Scientist: The target is a bacterial M15 peptidase: MKRLNDFQLSKHFNLREFMCPCCGRVKIYPDLIEALELLRKYIGAKPIYITSGYRCPEHNRAIGGAPDSDHLYGYAADIVVEGMSGAALALAATAFPTLIKRIGTYDGNSEMVHIGIQDRSPLPSRWGPVWSEQERDDKNA

The starting nanobody is: QVQLQESGGGLVQAGGSLRLSCAVSGITVSLYVMYWYRQAPGKQRELVAIIKDNGITYYADSAKGRFTISRDNTKNTVYLQMDNLKPEDTAVYYCNAVQGRNSYWGQGTQVTVSS

Folding the sequences together gives this model.
Amino acid sequence: MKRLNDFQLSKHFNLREFMCPCCGRVKIYPDLIEALELLRKYIGAKPIYITSGYRCPEHNRAIGGAPDSDHLYGYAADIVVEGMSGAALALAATAFPTLIKRIGTYDGNSEMVHIGIQDRSPLPSRWGPVWSEQERDDKNA
Amino acid sequence: QVQLQESGGGLVQAGGSLRLSCAVSGITVSLYVMYWYRQAPGKQRELVAIIKDNGITYYADSAKGRFTISRDNTKNTVYLQMDNLKPEDTAVYYCNAVQGRNSYWGQGTQVTVSS
């Protein structure tokens, strides 16, 4: 029997990788999948692991996610790449500015990067320790 | 207070098996993405396996077909079953729990595989 959301969206990404863990619902945009495939190729075809995709409001709240998180709308994925630091991965994502609008990094998880495909101004487009003070715009939100 | 405690490491001959455990307190493992990493002396830490809060698993190429990550939510514990062990698997193995900005690490358990 086929598992929930078991549908191949692209060569390397299946819809079920992006579903909310609490309810199985999913929102996803073609631009996010394209961004991930391009990024994967750019970093030498290293596997990209999707650690968080769409989050329903209940799940987002339960894990302490931002009230207007990209994940609520299916705009973003949190990703980890085998053999890359979060710093290196975040910098690689800057190569695709027409698709990847928001790039977040985290003090407590030096491996994980948030990539978002939607400009959310005045919400920040860059956050966390990878970015210089001039590159960050979390003070403008 | 959050604690992650790895156990189950030790000395094993090549071709053998070990099962690592990561006992977790202070958080609910089913709400976290759980990782196994390993680090050999003088080398960078490398990813071994991931089990997501939705149950999806990922494996590093070095682990595929030999290692299995699993989770027992009633015991609040994550496991790494390691089969067909090789000397290059010798390392300290760490578990890591991640939820949004929260990240917690265990102290590690040594795995030594002799030829």
């Amino acid at each position: 029997m086929k598992r929930l959301n078991d549908f191949q969206l692209s060569k390397h990404f299946n819809l079920r990788e992006f579903m909310c863990p609490c309810c199985g619902r999913v929102k996803i945009y073609p631009d996010l999948i394209e961004a991930l495939e391009l990024l994967r190729k750019y970093i030498g075809a290293k596997p990209i692991y999707i650690t968080s995709g769409y989050r329903c409001p209940e799940h987002n709240r339960a894990i302490g996610g931002a009230p207007d998180s990209d994940h609520l709308y299916g705009y973003a994925a949190d990703i980890v790449v085998e053999g890359m630091s979060g710093a290196a991965l975040a910098l690689a994502a800057t190569a695709f500015p027409t698709l990847i609008k928001r790039i977040g990094t985290y003090d407590g998880n030096s491996e994980m990067v948030h990539i978002g495909i939607q400009d959310r101004s005045p919400l920040p487009s860059r956050w966390g320790p990878v970015w210089s003070e001039q590159e960050r715009d979390d003070k403008n939100a | 207070q959050v604690q992650l405690q790895e156990s189950g490491g030790g000395l094993v001959q090549a071709g053998g098996s070990l099962r690592l455990s990561c006992a977790v307190s202070g958080i609910t493992v089913s709400l976290y993405v759980m990782y196994w990493y390993r680090q050999a002396p003088g080398k960078q830490r490398e990813l071994v396996a991931i089990i997501k809060d939705n149950g999806i698993t990922y494996y590093a190429d070095s682990a595929k077909g030999r290692f299995t990550i699993s989770r027992d939510n009633t015991k609040n514990t994550v496991y790494l079953q390691m089969d067909n062990l090789k000397p290059e698997d010798t390392a300290v193995y760490y578990c890591n729990a991640v939820q949004g900005r929260n990240s917690y690490w265990g102290q590690g358990t040594q795995v030594t595989v002799s030829s």

Where do they meet?

Colleague: Numbering each chain sequentially, the binder's CDR2 loop lies against target Arg16 to Pro21 and the strand carrying Tyr49 to Thr51. CDR3 reaches target Ile63 and the loop from Tyr106 to Met112. All structures and outcomes here are computed, not measured.

Scientist: What comes of asparagine in place of the binder's Val98, alanine in place of Gly100 and histidine in place of Arg101?

Colleague: Val98 rests against target Asn109 and Met112, Gly100 grazes Met112, and Arg101 lies on target Tyr106. The trio is predicted to improve binding and is kept. Asn98 retains the Asn109 contact, His101 stays on Tyr106, and Ala100 brushes a wider patch. Alanine may stiffen the loop, but no single mutation can take the credit.

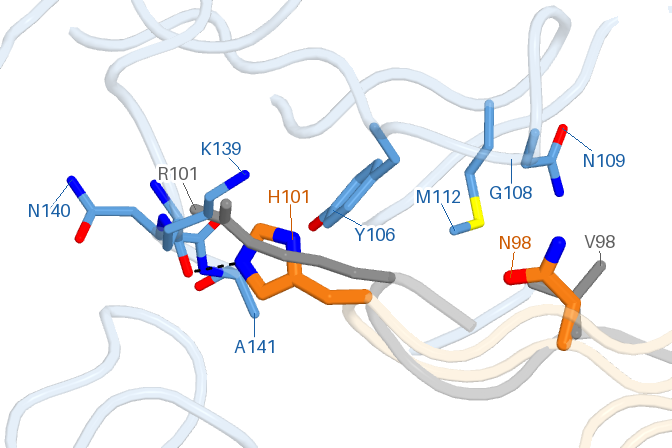
Histidine in place of Arg101 and asparagine in place of Val98, with old side chains gray, new ones orange, and target residues including Tyr106 and Asn109 blue. Each close-up shows one of several predicted models, with close polar atoms joined by dashes; some don't hold up in repeat predictions, and the text doesn't count them.

Scientist: And leucine in place of Asp53, with tryptophan in place of both Asn54 and Tyr58?

Colleague: Asp53 hydrogen-bonds to target His59, and Asn54 touches target Met19 and Pro21. Tyr58 lies against target Tyr49, bonding to Glu17 and the target's Ile50 backbone. Predicted affinity falls sharply, and no reliable pose emerges. Losing those hydrogen bonds is a plausible cause.

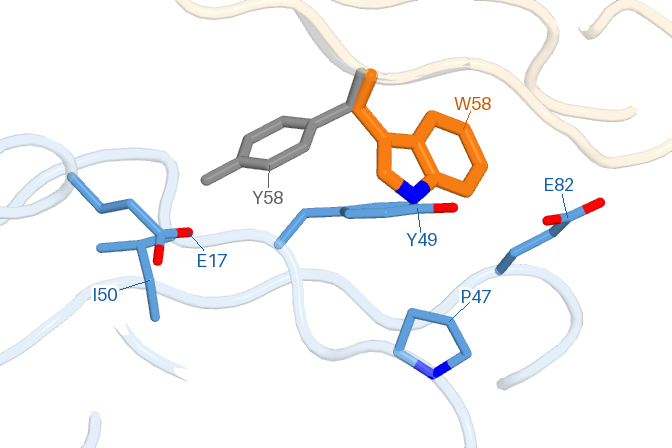
Tryptophan in place of Tyr58, overlaid on the earlier pose beside target Glu17, Tyr49 and Ile50.

Scientist: What about threonine in place of Lys52, valine in place of Asp53 and tryptophan in place of Asn54?

Colleague: Lys52 bonds to the backbone of target Glu17 and Ile50, while the other two touch target Pro21. This is a large predicted loss. The nanobody has no dependable placement, so contacts cannot assign blame.

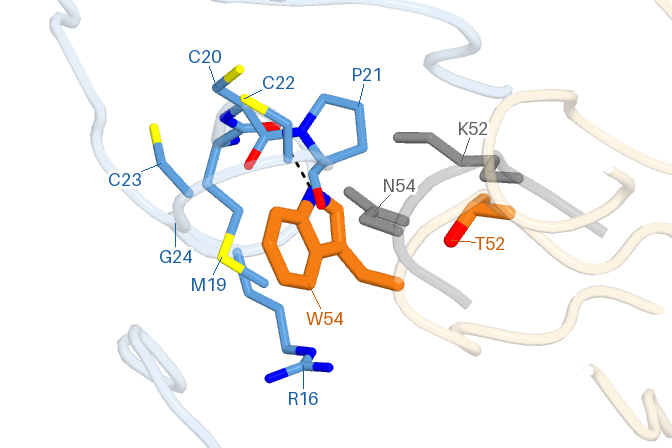
Tryptophan in place of Asn54 and threonine in place of Lys52, with target Arg16, Met19 and Pro21.

Scientist: Asparagine in place of Val33, with lysine in place of Gln99?

Colleague: Val33 sits against target Thr51, and Gln99 against target Ile63. The pair is predicted to destabilize the complex severely, leaving its arrangement uncertain. Added polarity or charge may suit these packing contacts poorly.

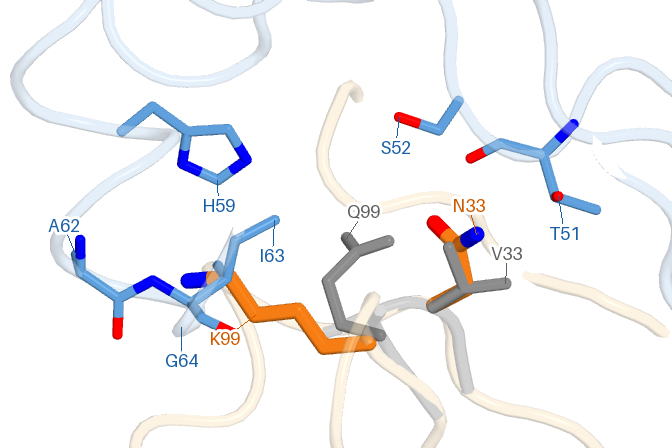
Lysine in place of Gln99 and asparagine in place of Val33, overlaid on the earlier pose with target Thr51 and Ile63.

Scientist: How does tyrosine in place of Ser103 fare?

Colleague: Ser103 touches target Gly108 and bonds to its backbone. Predicted affinity rises, making this the best design so far. Tyr103 lies against target Asp107 and Ser110, bonding to the latter's backbone, and binder Asn98 trades its Asn109 contact for a bond to Ser110. The ring probably covers more of this loop than serine can.

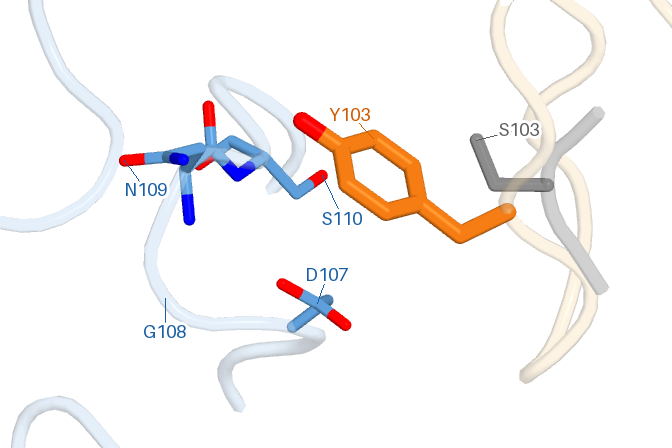
Tyrosine in place of Ser103, beside target Asp107 to Ser110.

Scientist: And glycine in place of both Ala100 and Tyr103?

Colleague: Ala100 only skims the target, whereas Tyr103 has those loop contacts. Predicted binding is greatly reduced. Both glycines make only glancing contact, and binder Tyr37 and Asn98 lose bonds to target Glu111 and Ser110. Lost packing and a floppier CDR3 may outweigh new contacts elsewhere, including a salt bridge from binder Arg45 to Glu111.

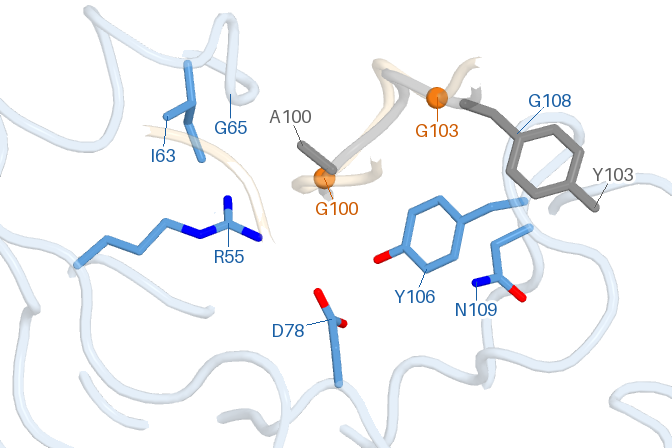
Glycine in place of Ala100 and Tyr103, with target Arg55, Tyr106 and Gly108.

Scientist: What of phenylalanine in place of Asp53, tryptophan in place of Asn54 and leucine in place of Gln99?

Colleague: The first two touch target Pro21, with Asp53 also bonding to His59, and Gln99 meets target Ile63. These mutations are predicted to impair binding badly. No trustworthy pose results, though two large rings might crowd Pro21.

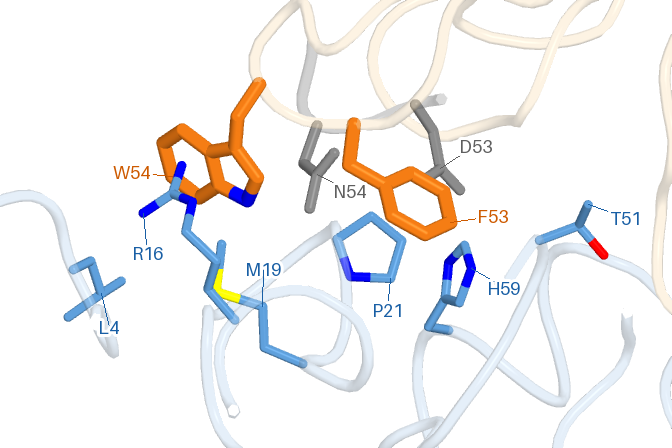
Tryptophan in place of Asn54 and phenylalanine in place of Asp53, with target Met19, Pro21 and His59.

Scientist: What does threonine in place of Lys52 do alone?

Colleague: Besides its backbone bonds, Lys52 leans on target Ile50 and Thr51. The result is a predicted gain, and it carries forward. Thr52 hardly reaches target Ile50, but binder Asn54 gains a bond to the target's Met19 backbone, while binder Ile56 and Leu47 meet target Glu17 and Glu82. A shorter side chain may let its neighbours settle closer. The earlier loss involving Thr52 therefore probably stems from its companion mutations.

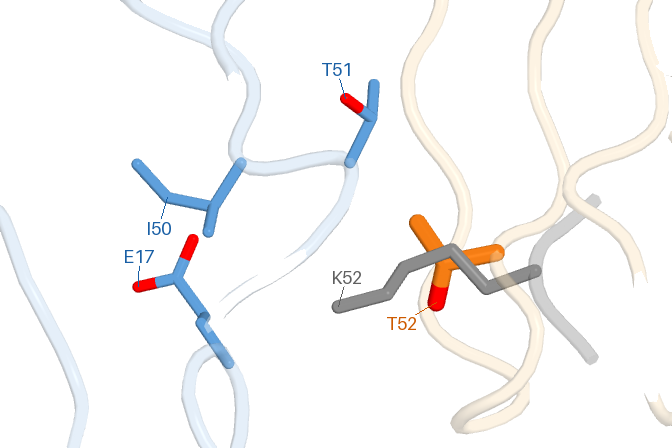
Threonine in place of Lys52, with target Glu17, Ile50 and Thr51.

Scientist: Serine in place of Gly55, with arginine in place of Asn102?

Colleague: Gly55 has no lasting target contact, and Asn102 bonds to the backbone of target Ile63. The pair is predicted to stabilize the complex, giving a new best design so far. Arg102 lies along Ile63 and bonds to the target's Ala62 backbone. Binder His101 shifts from target Tyr106 to Gly64, and binder Asn98 bonds to target Asn109. Arginine's reach may help, though Ser55, still without steady contact, could shape CDR2.

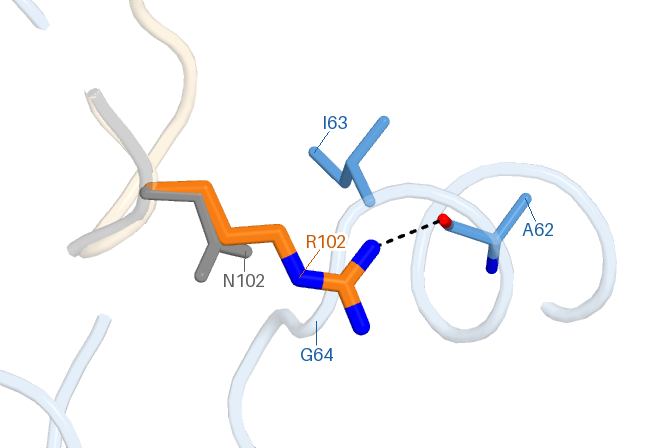
Arginine in place of Asn102, beside target Ala62, Ile63 and Gly64.

Scientist: How about phenylalanine in place of Asn54?

Colleague: Asn54 now bonds to the backbone of target Arg16 and Met19 while touching Met19 and Pro21. Predicted affinity drops steeply. The ring keeps the packing but cannot make those bonds, which suggests that they matter more than hydrophobic bulk.

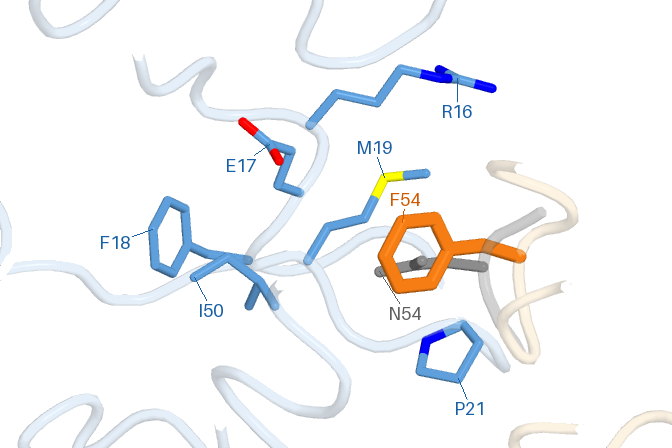
Phenylalanine in place of Asn54, with target Arg16, Met19 and Pro21.

Scientist: And arginine in place of Ile56?

Colleague: Ile56 nestles against target Arg16 and Glu17. A large predicted loss follows. Arg56 keeps only the Glu17 contact, and binder Asn54 loses its bond to Arg16. Repulsion between the arginines may be responsible.

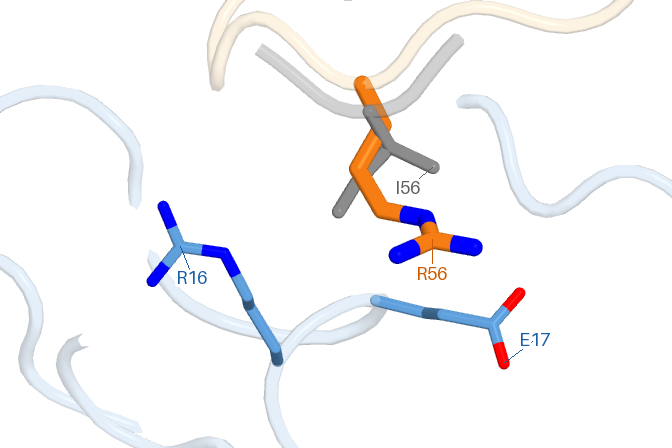
Arginine in place of Ile56, beside target Arg16 and Glu17.

Scientist: What happens with asparagine in place of Asp53?

Colleague: Asp53 touches target Pro21 and bonds to His59. Predicted binding is much reduced. Asn53 stays on Pro21 but loses the bond, and CDR3 contacts also shift. Since the two side chains are similar in size, the histidine seems to prefer a charged acceptor.

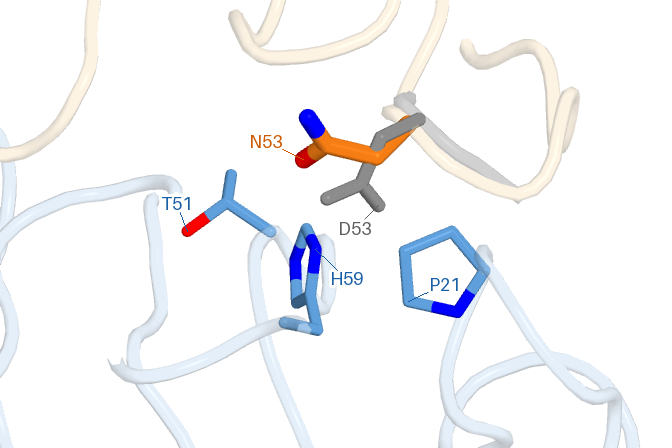
Asparagine in place of Asp53, with target Pro21, Thr51 and His59.

Scientist: Tryptophan in place of Tyr58, by itself?

Colleague: Tyr58 still links target Glu17, Tyr49 and Ile50. The mutation is predicted to impair binding severely, with no credible pose to inspect. Tryptophan is bulkier and lacks the hydroxyl, so it probably cannot reproduce tyrosine's bonds.

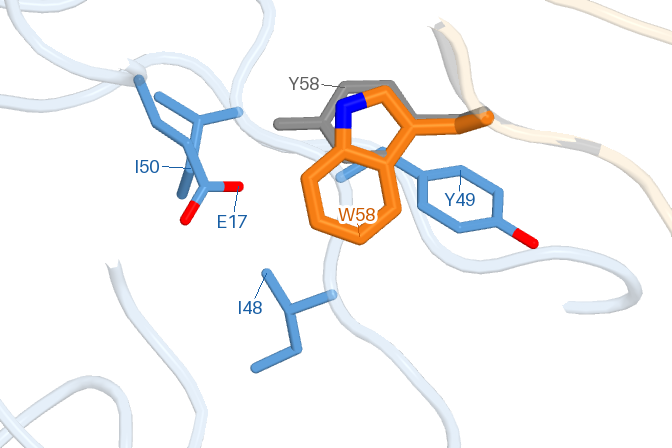
Tryptophan in place of Tyr58, overlaid on the earlier pose near target Glu17, Tyr49 and Ile50.

Scientist: What about methionine in place of Asn54 and leucine in place of Tyr58?

Colleague: Both original residues combine packing with bonds to the target's backbone. Predicted affinity falls a long way, and the pose is unresolved. Both replacements are nonpolar, so missing hydrogen bonds are again a likely cause.

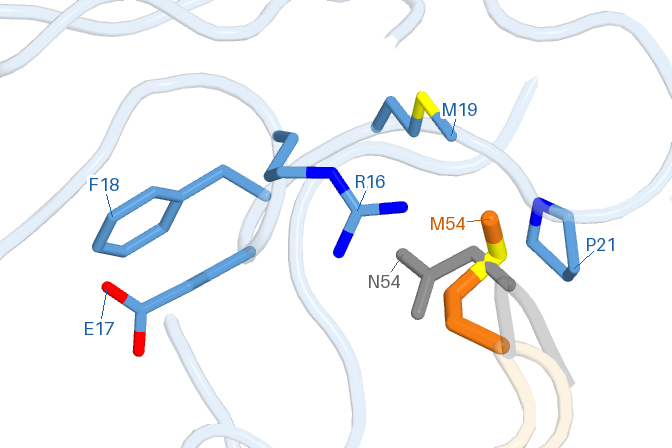
Methionine in place of Asn54, with target Arg16, Met19 and Pro21.

Scientist: And tyrosine in place of Val33?

Colleague: Val33 rests on target Thr51. This is predicted to destabilize the complex greatly. No convincing pose remains, but the space may be too tight for a ring.

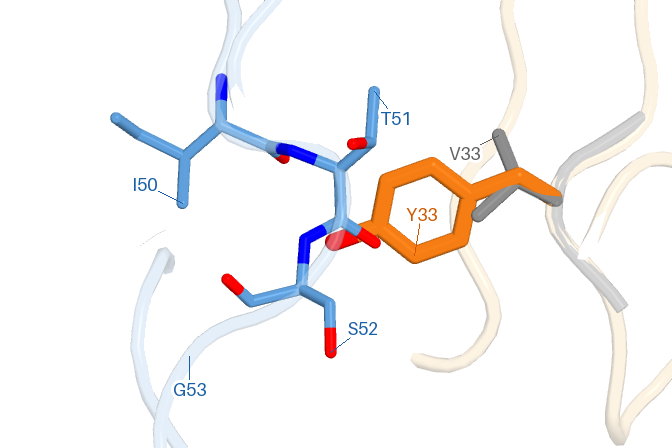
Tyrosine in place of Val33, overlaid on the earlier pose beside target Ile50, Thr51 and Ser52.

Scientist: Which design is best overall?

Colleague: The one carrying Thr52, Ser55, Asn98, Ala100, His101, Arg102 and Tyr103, whose predicted binding is greatly improved over the start: QVQLQESGGGLVQAGGSLRLSCAVSGITVSLYVMYWYRQAPGKQRELVAIITDNSITYYADSAKGRFTISRDNTKNTVYLQMDNLKPEDTAVYYCNANQAHRYYWGQGTQVTVSS

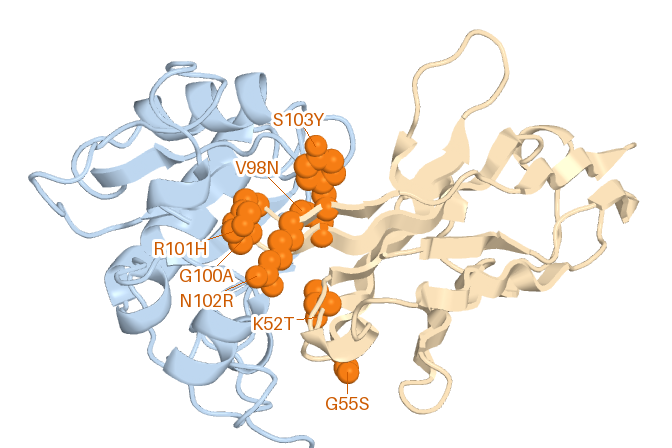
The final complex, with the target pale blue, the binder pale orange and side chains that differ from the start as orange spheres.

Scientist: So what does this target want from a binder?

Colleague: The predictions favor precise polar contacts from CDR2: aspartate at 53 for target His59, asparagine at 54 for the target's Arg16 and Met19 backbone, and tyrosine at 58 for target Glu17, Tyr49 and Ile50. Around these, they favor compact valine at 33, short threonine at 52 and nonpolar isoleucine at 56.

In CDR3 they favor tyrosine at 103, which ends up against target Gly108. Binder Asn98 bonds to target Asn109, and binder His101 and Arg102 to the target's Gly64 and Ala62 backbone, though these three are supported only in combinations.

They argue against hydrophobic replacements for the CDR2 hydrogen bonders, losing the charge at 53, arginine at 56, a ring at 33, and glycines at 100 and 103 together.